The target is a PASTA domain-containing protein from Kutzneria sp., and the sequence used here may represent a single domain of it.

Target sequence: MPDLVGKTVWDADNAVPFGTRLLLVDGTGAHRKVVWPGSWQVCKQDPAAGTPLTSATAVTLTVVKLEEKC

The binder is a 123-residue nanobody, which starts as: QVQLQESGGGLVQAGGSLRLSCAASGQTDNIIAMGWFRQAPGKEREFVALIILGSGRTYYADSVQGRFTISRDNAETTVYLQMNSLKPEDTAVYYCAAEVLPSPGSRETYYYWGQGTQVTVSS

Predicted starting complex, target first:
Amino acid sequence: MPDLVGKTVWDADNAVPFGTRLLLVDGTGAHRKVVWPGSWQVCKQDPAAGTPLTSATAVTLTVVKLEEKC
Amino acid sequence: QVQLQESGGGLVQAGGSLRLSCAASGQTDNIIAMGWFRQAPGKEREFVALIILGSGRTYYADSVQGRFTISRDNAETTVYLQMNSLKPEDTAVYYCAAEVLPSPGSRETYYYWGQGTQVTVSS
């Protein structure tokens, strides 16, 4: 599992293997729709960096807009 | 600058199908995602589908999952929305949209929108 914290969703999407399920969660709790991958940054990831990925592993990214703080 | 042109809208009976097209022109090399939004009269614009152009990963609103498919041309300048099993509640103006990242590592992006194409689903 790569280290994605601090990357945009665009960069994070390019870093995960093809076919990996990628789930995006609004880290502010406002339940905003996370759409545009270049406008959101990663605050937390699950699984943690260095965790082995299998074809069944879902990656969850907790994200905020670029102007927001984690 | 990017220009987006939608086509393929029209009138269709419930249960029918339509295919929308969005052609991008201008400075298209830096587009990172393209997608579709829709707006019914008196409602806010809502997300429908997105394709991330690097990975090809697709995302859908729950209301269209399994019925709509977003895809792209191999030339990377045109995206499509195949709409199957259409319902009257799918009636809206459908907008193509694009996100541009002007350089790698930039933390600013720009958004471009088409003019919209009307989709009307009759019962």

The site combines the target's helical residues Trp10 and Asp13, a loop running through Val35, Trp36, Pro37 and Gly38, and the strand residues Ser39 and Gln41. All structures and outcomes here are computed rather than measured, with each effect judged from a predicted interface. Each candidate makes one substitution in the reference, the best design so far, and only an improvement is carried forward.

The first candidate puts tyrosine in place of Arg57 in CDR2. The arginine forms a salt bridge with the target's Asp13, hydrogen-bonds to its Thr20 backbone and rests against its Leu22. If this substitution is made, the nanobody is predicted to bind far worse. No reliable binding arrangement emerges, plausibly because a rigid, neutral ring cannot replace a flexible, positive partner for the aspartate.

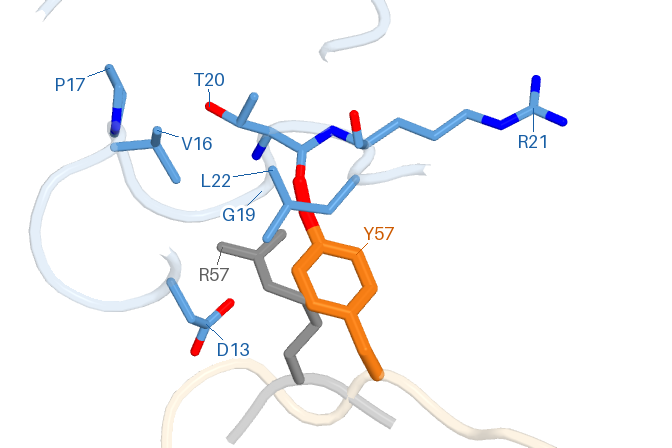
Tyrosine (orange) in place of Arg57 (gray), with target residues including Asp13, Thr20 and Leu22 in blue. The close-ups each come from a single predicted structure, whose polar contacts are dashed; only those that persist from model to model count as bonds in the text.

Next comes leucine in place of Ala98, a CDR3 residue that only grazes the target's Trp36. Taken alone, this variant is expected to bind about as tightly as the reference. Leucine is just as peripheral, which may explain why. Elsewhere, binder Arg57 gains a hydrogen bond to the target's Asp13 backbone, while binder Thr109 loses one to the target's Ser39.

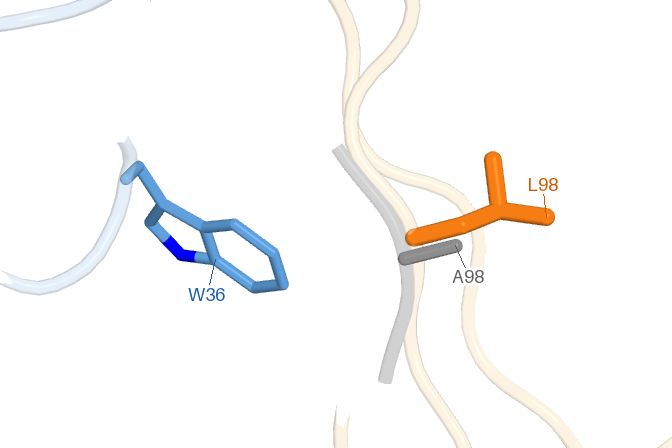
Leucine in place of Ala98, beside target Trp36.

Leucine in place of Glu99 alters a CDR3 residue that lies against the target's Trp36 and Gly38 and hydrogen-bonds to its Gly38 backbone and Ser39. If this goes ahead, the reference is predicted to be by far the better binder. The variant cannot be placed with confidence, probably because a hydrocarbon side chain accepts no hydrogen bonds.

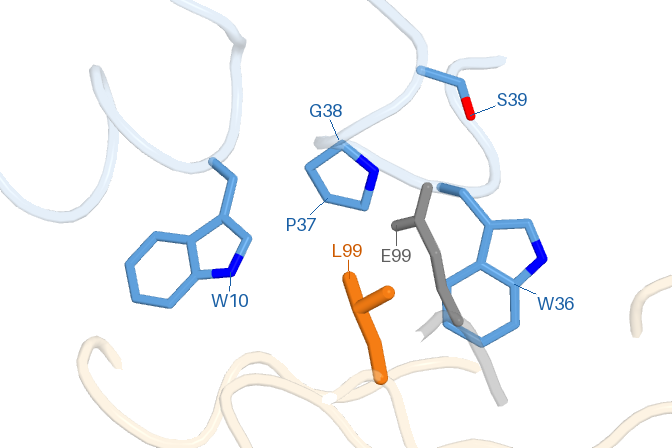
Leucine in place of Glu99, with target Trp36, Gly38 and Ser39.

Valine in place of Ile52 shortens a CDR2 side chain that touches the target's Trp10, Asp13 and Pro37. If the binder takes this on, its predicted engagement is preserved. Valine keeps only the Trp10 contact, suggesting that isoleucine's extra reach contributes little. With nothing gained, isoleucine stays.

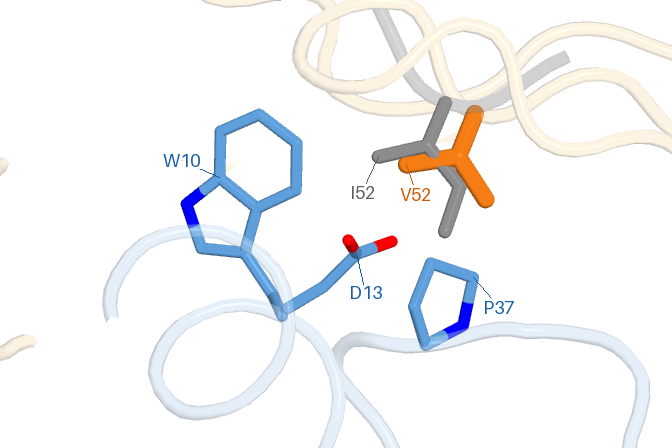
Valine in place of Ile52, with target Trp10, Asp13 and Pro37.

In CDR3, tryptophan goes in place of Tyr111, which leans on the target's Trp36 and hydrogen-bonds to its Ser39. With this substitution, the nanobody is predicted to bind worse. There is no dependable complex to inspect, but the larger double ring may be hard to fit here.

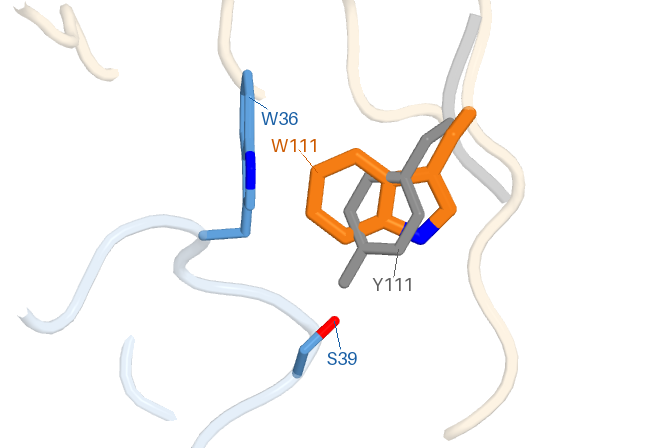
Tryptophan in place of Tyr111, with target Trp36 and Ser39.

Serine in place of Leu53 changes a CDR2 residue with no consistent target contact. On its own, this variant is modelled as binding more tightly, and it becomes the reference. Serine settles against the target's Trp10. The binder's Tyr60 backbone gains a hydrogen bond to target Lys33, and its Arg107 gains one to the target's Gly6 backbone. Binder Arg57 loses its packing against target Asp13 but keeps the salt bridge. Such scattered changes suggest that the smaller residue lets the whole nanobody seat itself a little differently.

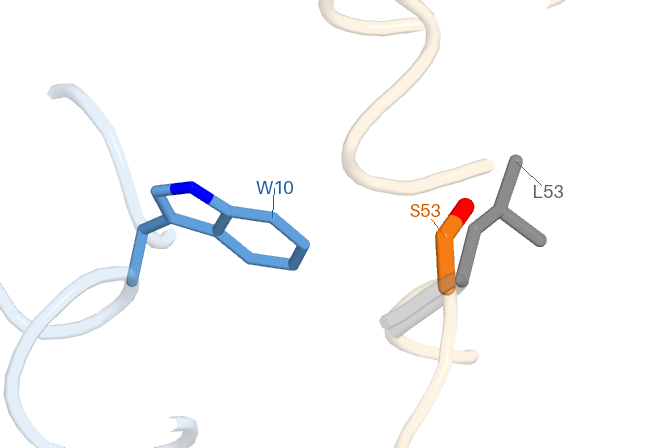
Serine in place of Leu53, beside target Trp10.

Arginine in place of Glu99 reverses the charge of the residue that touches the target's Trp36 and hydrogen-bonds to its Gly38 and Ser39. If this goes ahead, the reference is expected to remain much the better binder. No trustworthy arrangement is found. Arginine's side chain donates hydrogen bonds, so this result and the leucine one both point to a need for an acceptor.

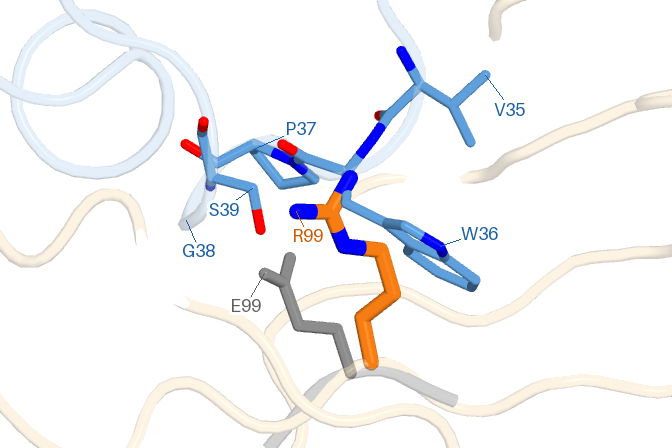
Arginine in place of Glu99, laid onto the earlier design's pose, with target Trp36, Gly38 and Ser39.

Another CDR3 candidate has serine in place of Arg107, which hydrogen-bonds to the target's Gly6 backbone and Gln41 and lies along its Leu66. With this change, predicted engagement is impaired. Serine, apparently too short, loses both bonds and only brushes Leu66. The binder's Phe47 and Tyr60 also let go of target Lys33, although its Arg57 regains packing against target Asp13.

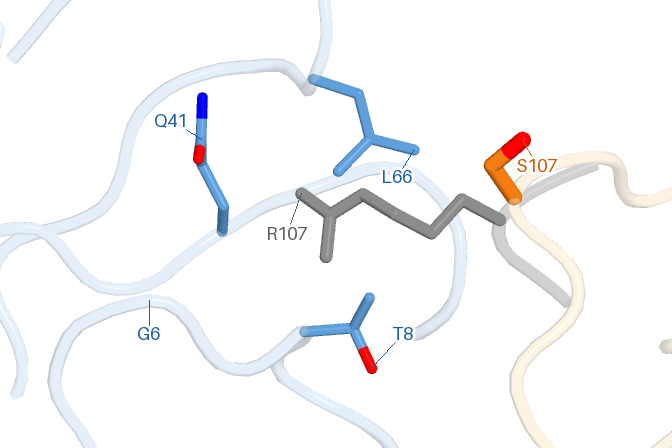
Serine in place of Arg107, with target Gly6, Thr8, Gln41 and Leu66.

Tyrosine in place of Ile52 revisits the side chain that meets the target's Trp10, Asp13 and Pro37. If this substitution is made, the nanobody is predicted to bind better, so tyrosine joins Ser53 in the reference. The ring keeps the Asp13 and Pro37 contacts and trades Trp10 for the target's Val9. Since valine made little difference, the gain may come from a longer, flatter side chain spanning helix and loop.

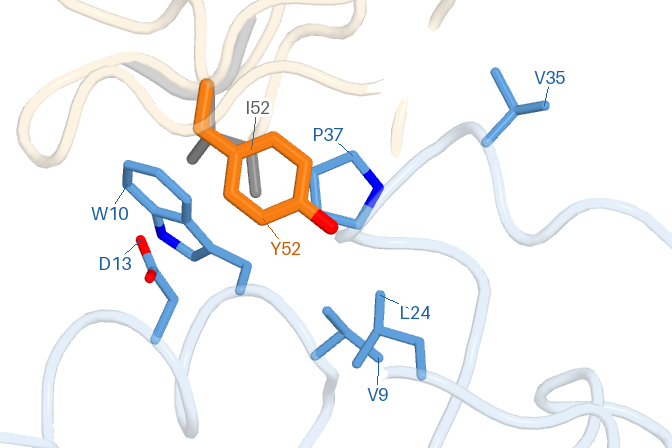
Tyrosine in place of Ile52, with target Val9, Trp10, Asp13 and Pro37.

Tryptophan in place of Ala98 enlarges a residue at the fringe of the target's Trp36. Taken alone, this variant is expected to bind less tightly than the reference. The contact stays marginal and does not explain the loss. Perhaps the nanobody has room here for leucine but not for an indole ring.

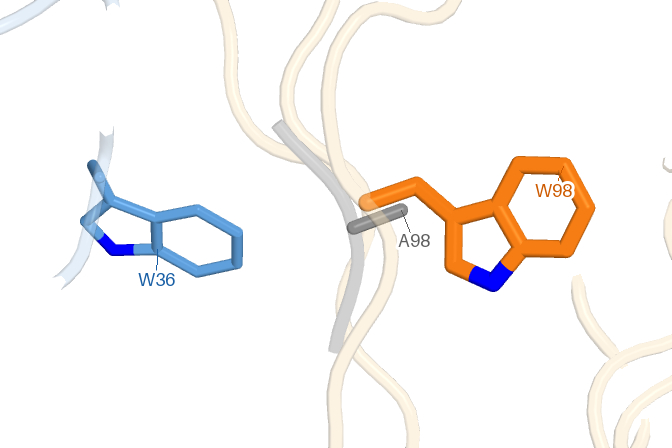
Tryptophan in place of Ala98, beside target Trp36.

The next candidate carries isoleucine in place of Ser53, which sits against the target's Trp10. If this goes ahead, the reference is predicted to be the better binder. Isoleucine makes only glancing contact with Trp10. Both it and the original leucine trail serine, suggesting that a small or polar residue suits this spot better than a bulky hydrophobic one.

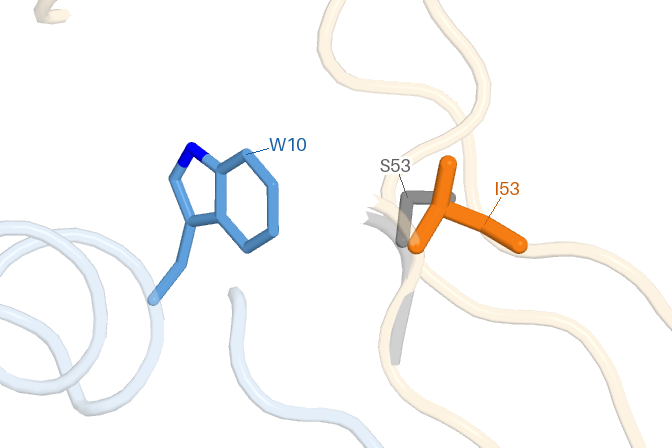
Isoleucine in place of Ser53, beside target Trp10.

Isoleucine in place of Leu101 moves the branch point of a CDR3 side chain that skims the target's Trp10. If the binder adopts it, engagement is expected to be preserved. The contact remains faint, as seems reasonable for a swap of similar residues at the edge of the site.

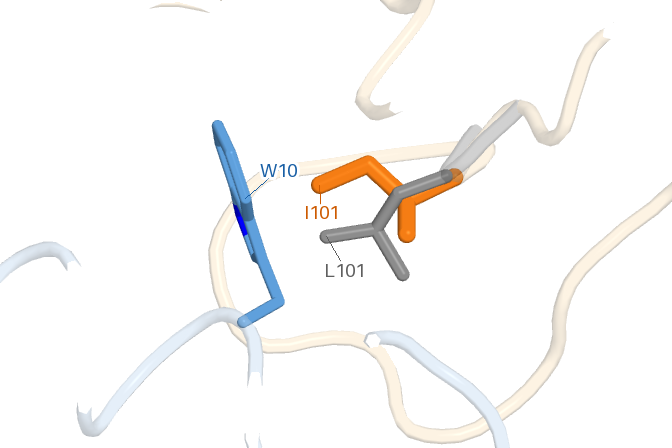
Isoleucine in place of Leu101, beside target Trp10.

Histidine in place of Tyr111 changes the ring that touches the target's Trp36 and hydrogen-bonds to its Ser39. With this substitution, the nanobody is predicted to bind better, and the candidate becomes the reference. Histidine keeps the Trp36 contact without the hydrogen bond, while binder Arg107 gains contact with target Thr8. Read alongside the tryptophan result, this suggests that a compact ring matters more here than the bond to Ser39.

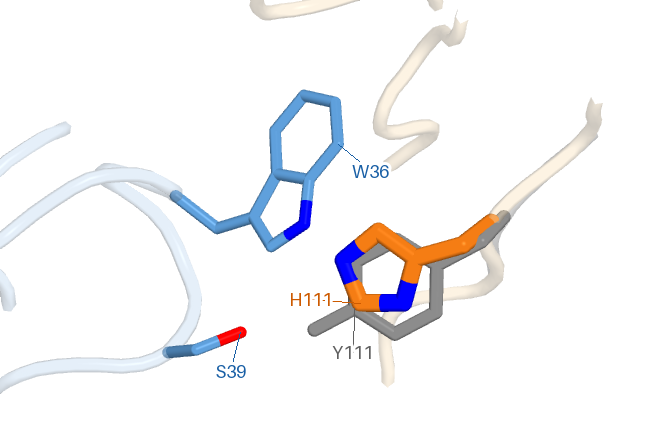
Histidine in place of Tyr111, with target Trp36 and Ser39.

Valine in place of Thr109 removes a hydroxyl from a CDR3 residue resting on the target's Gly38. By itself, this variant is modelled as binding about as tightly as the reference. Valine has a similar shape and keeps the contact. Threonine's earlier hydrogen bond to target Ser39 is already absent from the reference, so there is probably little to lose.

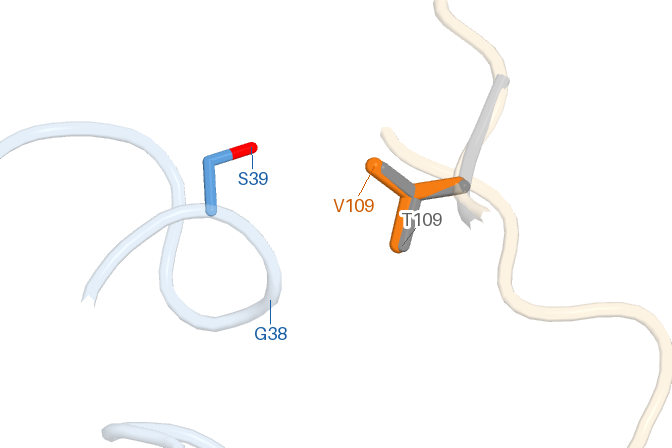
Valine in place of Thr109, with target Gly38 and Ser39.

In CDR1, serine goes in place of Asn30, which has no lasting contact with the target. If this goes ahead, the reference is expected to be matched as a binder. Serine makes no regular contact either, the likely reason that little changes.

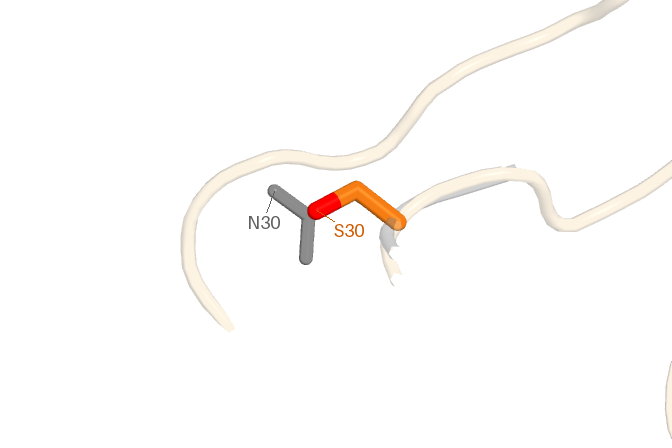
Serine in place of Asn30, with no target residue near enough to draw.

Also in CDR1, isoleucine in place of Ala33 adds bulk to a residue touching the target's Trp36 and Pro37. If the binder takes this on, its predicted engagement is impaired. Isoleucine keeps both contacts, but others shift. The binder's Tyr52 moves from target Val9 to Trp10, and its Phe47 and Leu50 lose target Lys33 and Trp36, respectively. Binder Trp113 now reaches Trp36, and binder Thr109 hydrogen-bonds to target Ser39. The added bulk seems to disturb a close fit more than these gains repay.

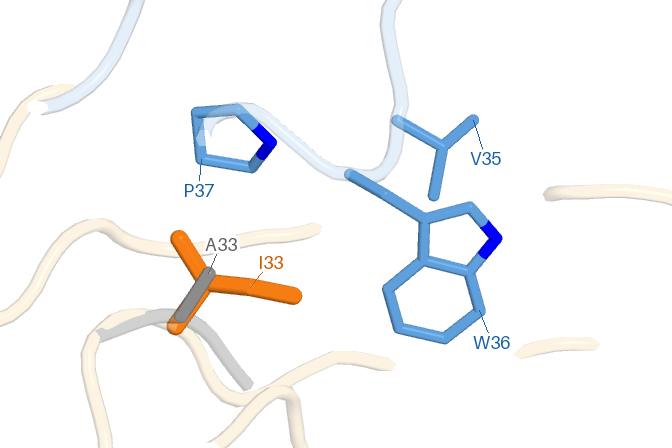
Isoleucine in place of Ala33, with target Val35, Trp36 and Pro37.

Glycine in place of Arg57 removes the side chain that pairs with the target's Asp13, bonds to its Thr20 backbone and touches its Leu22. If this substitution is made, the nanobody is predicted to bind worse. Glycine holds none of these contacts, though binder Ile32 picks up target Pro37. As with tyrosine, losing the charged partner for Asp13 is a likely cause.

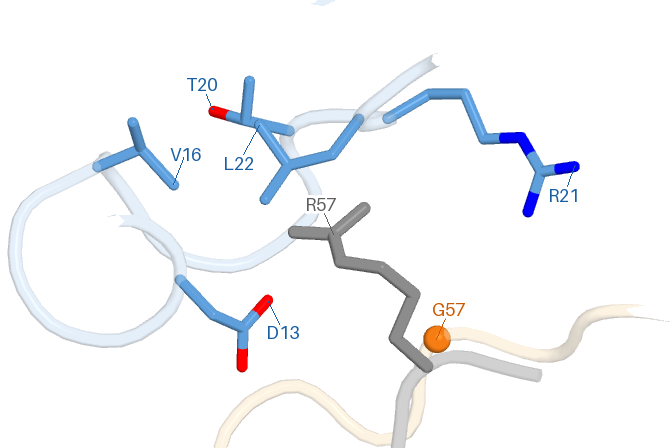
Glycine in place of Arg57, with target Asp13, Thr20 and Leu22.

The best design overall has tyrosine in place of Ile52, serine in place of Leu53 and histidine in place of Tyr111. It is predicted to bind far better than the starting nanobody, and its interface is modelled with confidence.

Final sequence: QVQLQESGGGLVQAGGSLRLSCAASGQTDNIIAMGWFRQAPGKEREFVALIYSGSGRTYYADSVQGRFTISRDNAETTVYLQMNSLKPEDTAVYYCAAEVLPSPGSRETYHYWGQGTQVTVSS

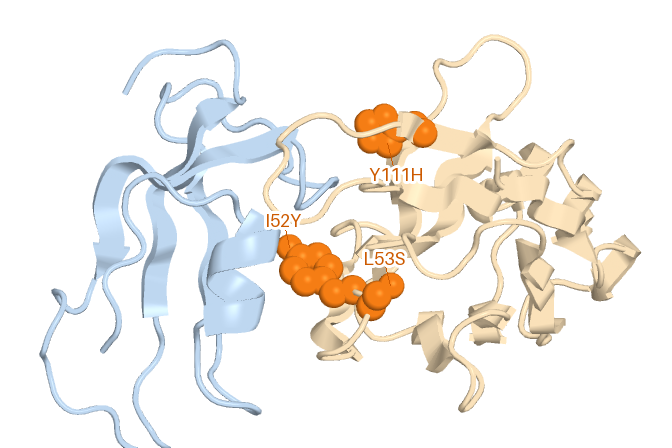
The final complex, with the target in pale blue, the binder in pale orange and the binder's Tyr52, Ser53 and His111 side chains as orange spheres.

For this target, the predictions favor a close, largely hydrophobic fit around its Val35, Trp36 and Pro37, supplied by the binder's Ala33, Phe37, Phe47, Leu50 and Ala97. They also favor keeping the binder's charged anchors: Glu99 to accept hydrogen bonds from target Gly38 and Ser39, Arg57 to pair with target Asp13, and Arg107 to reach target Gly6 and Gln41. In the final model, binder Tyr59 also meets target Leu22 and Leu24, and binder Asp62 forms a salt bridge with target Lys33, though no candidate tests either position.

Around these anchors, the favored binder has a long aromatic side chain at 52, a small polar one at 53 and a compact ring at 111. Conservative changes at 30, 101 and 109 make little predicted difference. The predictions argue against removing or reversing the anchoring charges, and against bulk such as isoleucine at 33 or 53 and tryptophan at 98 or 111.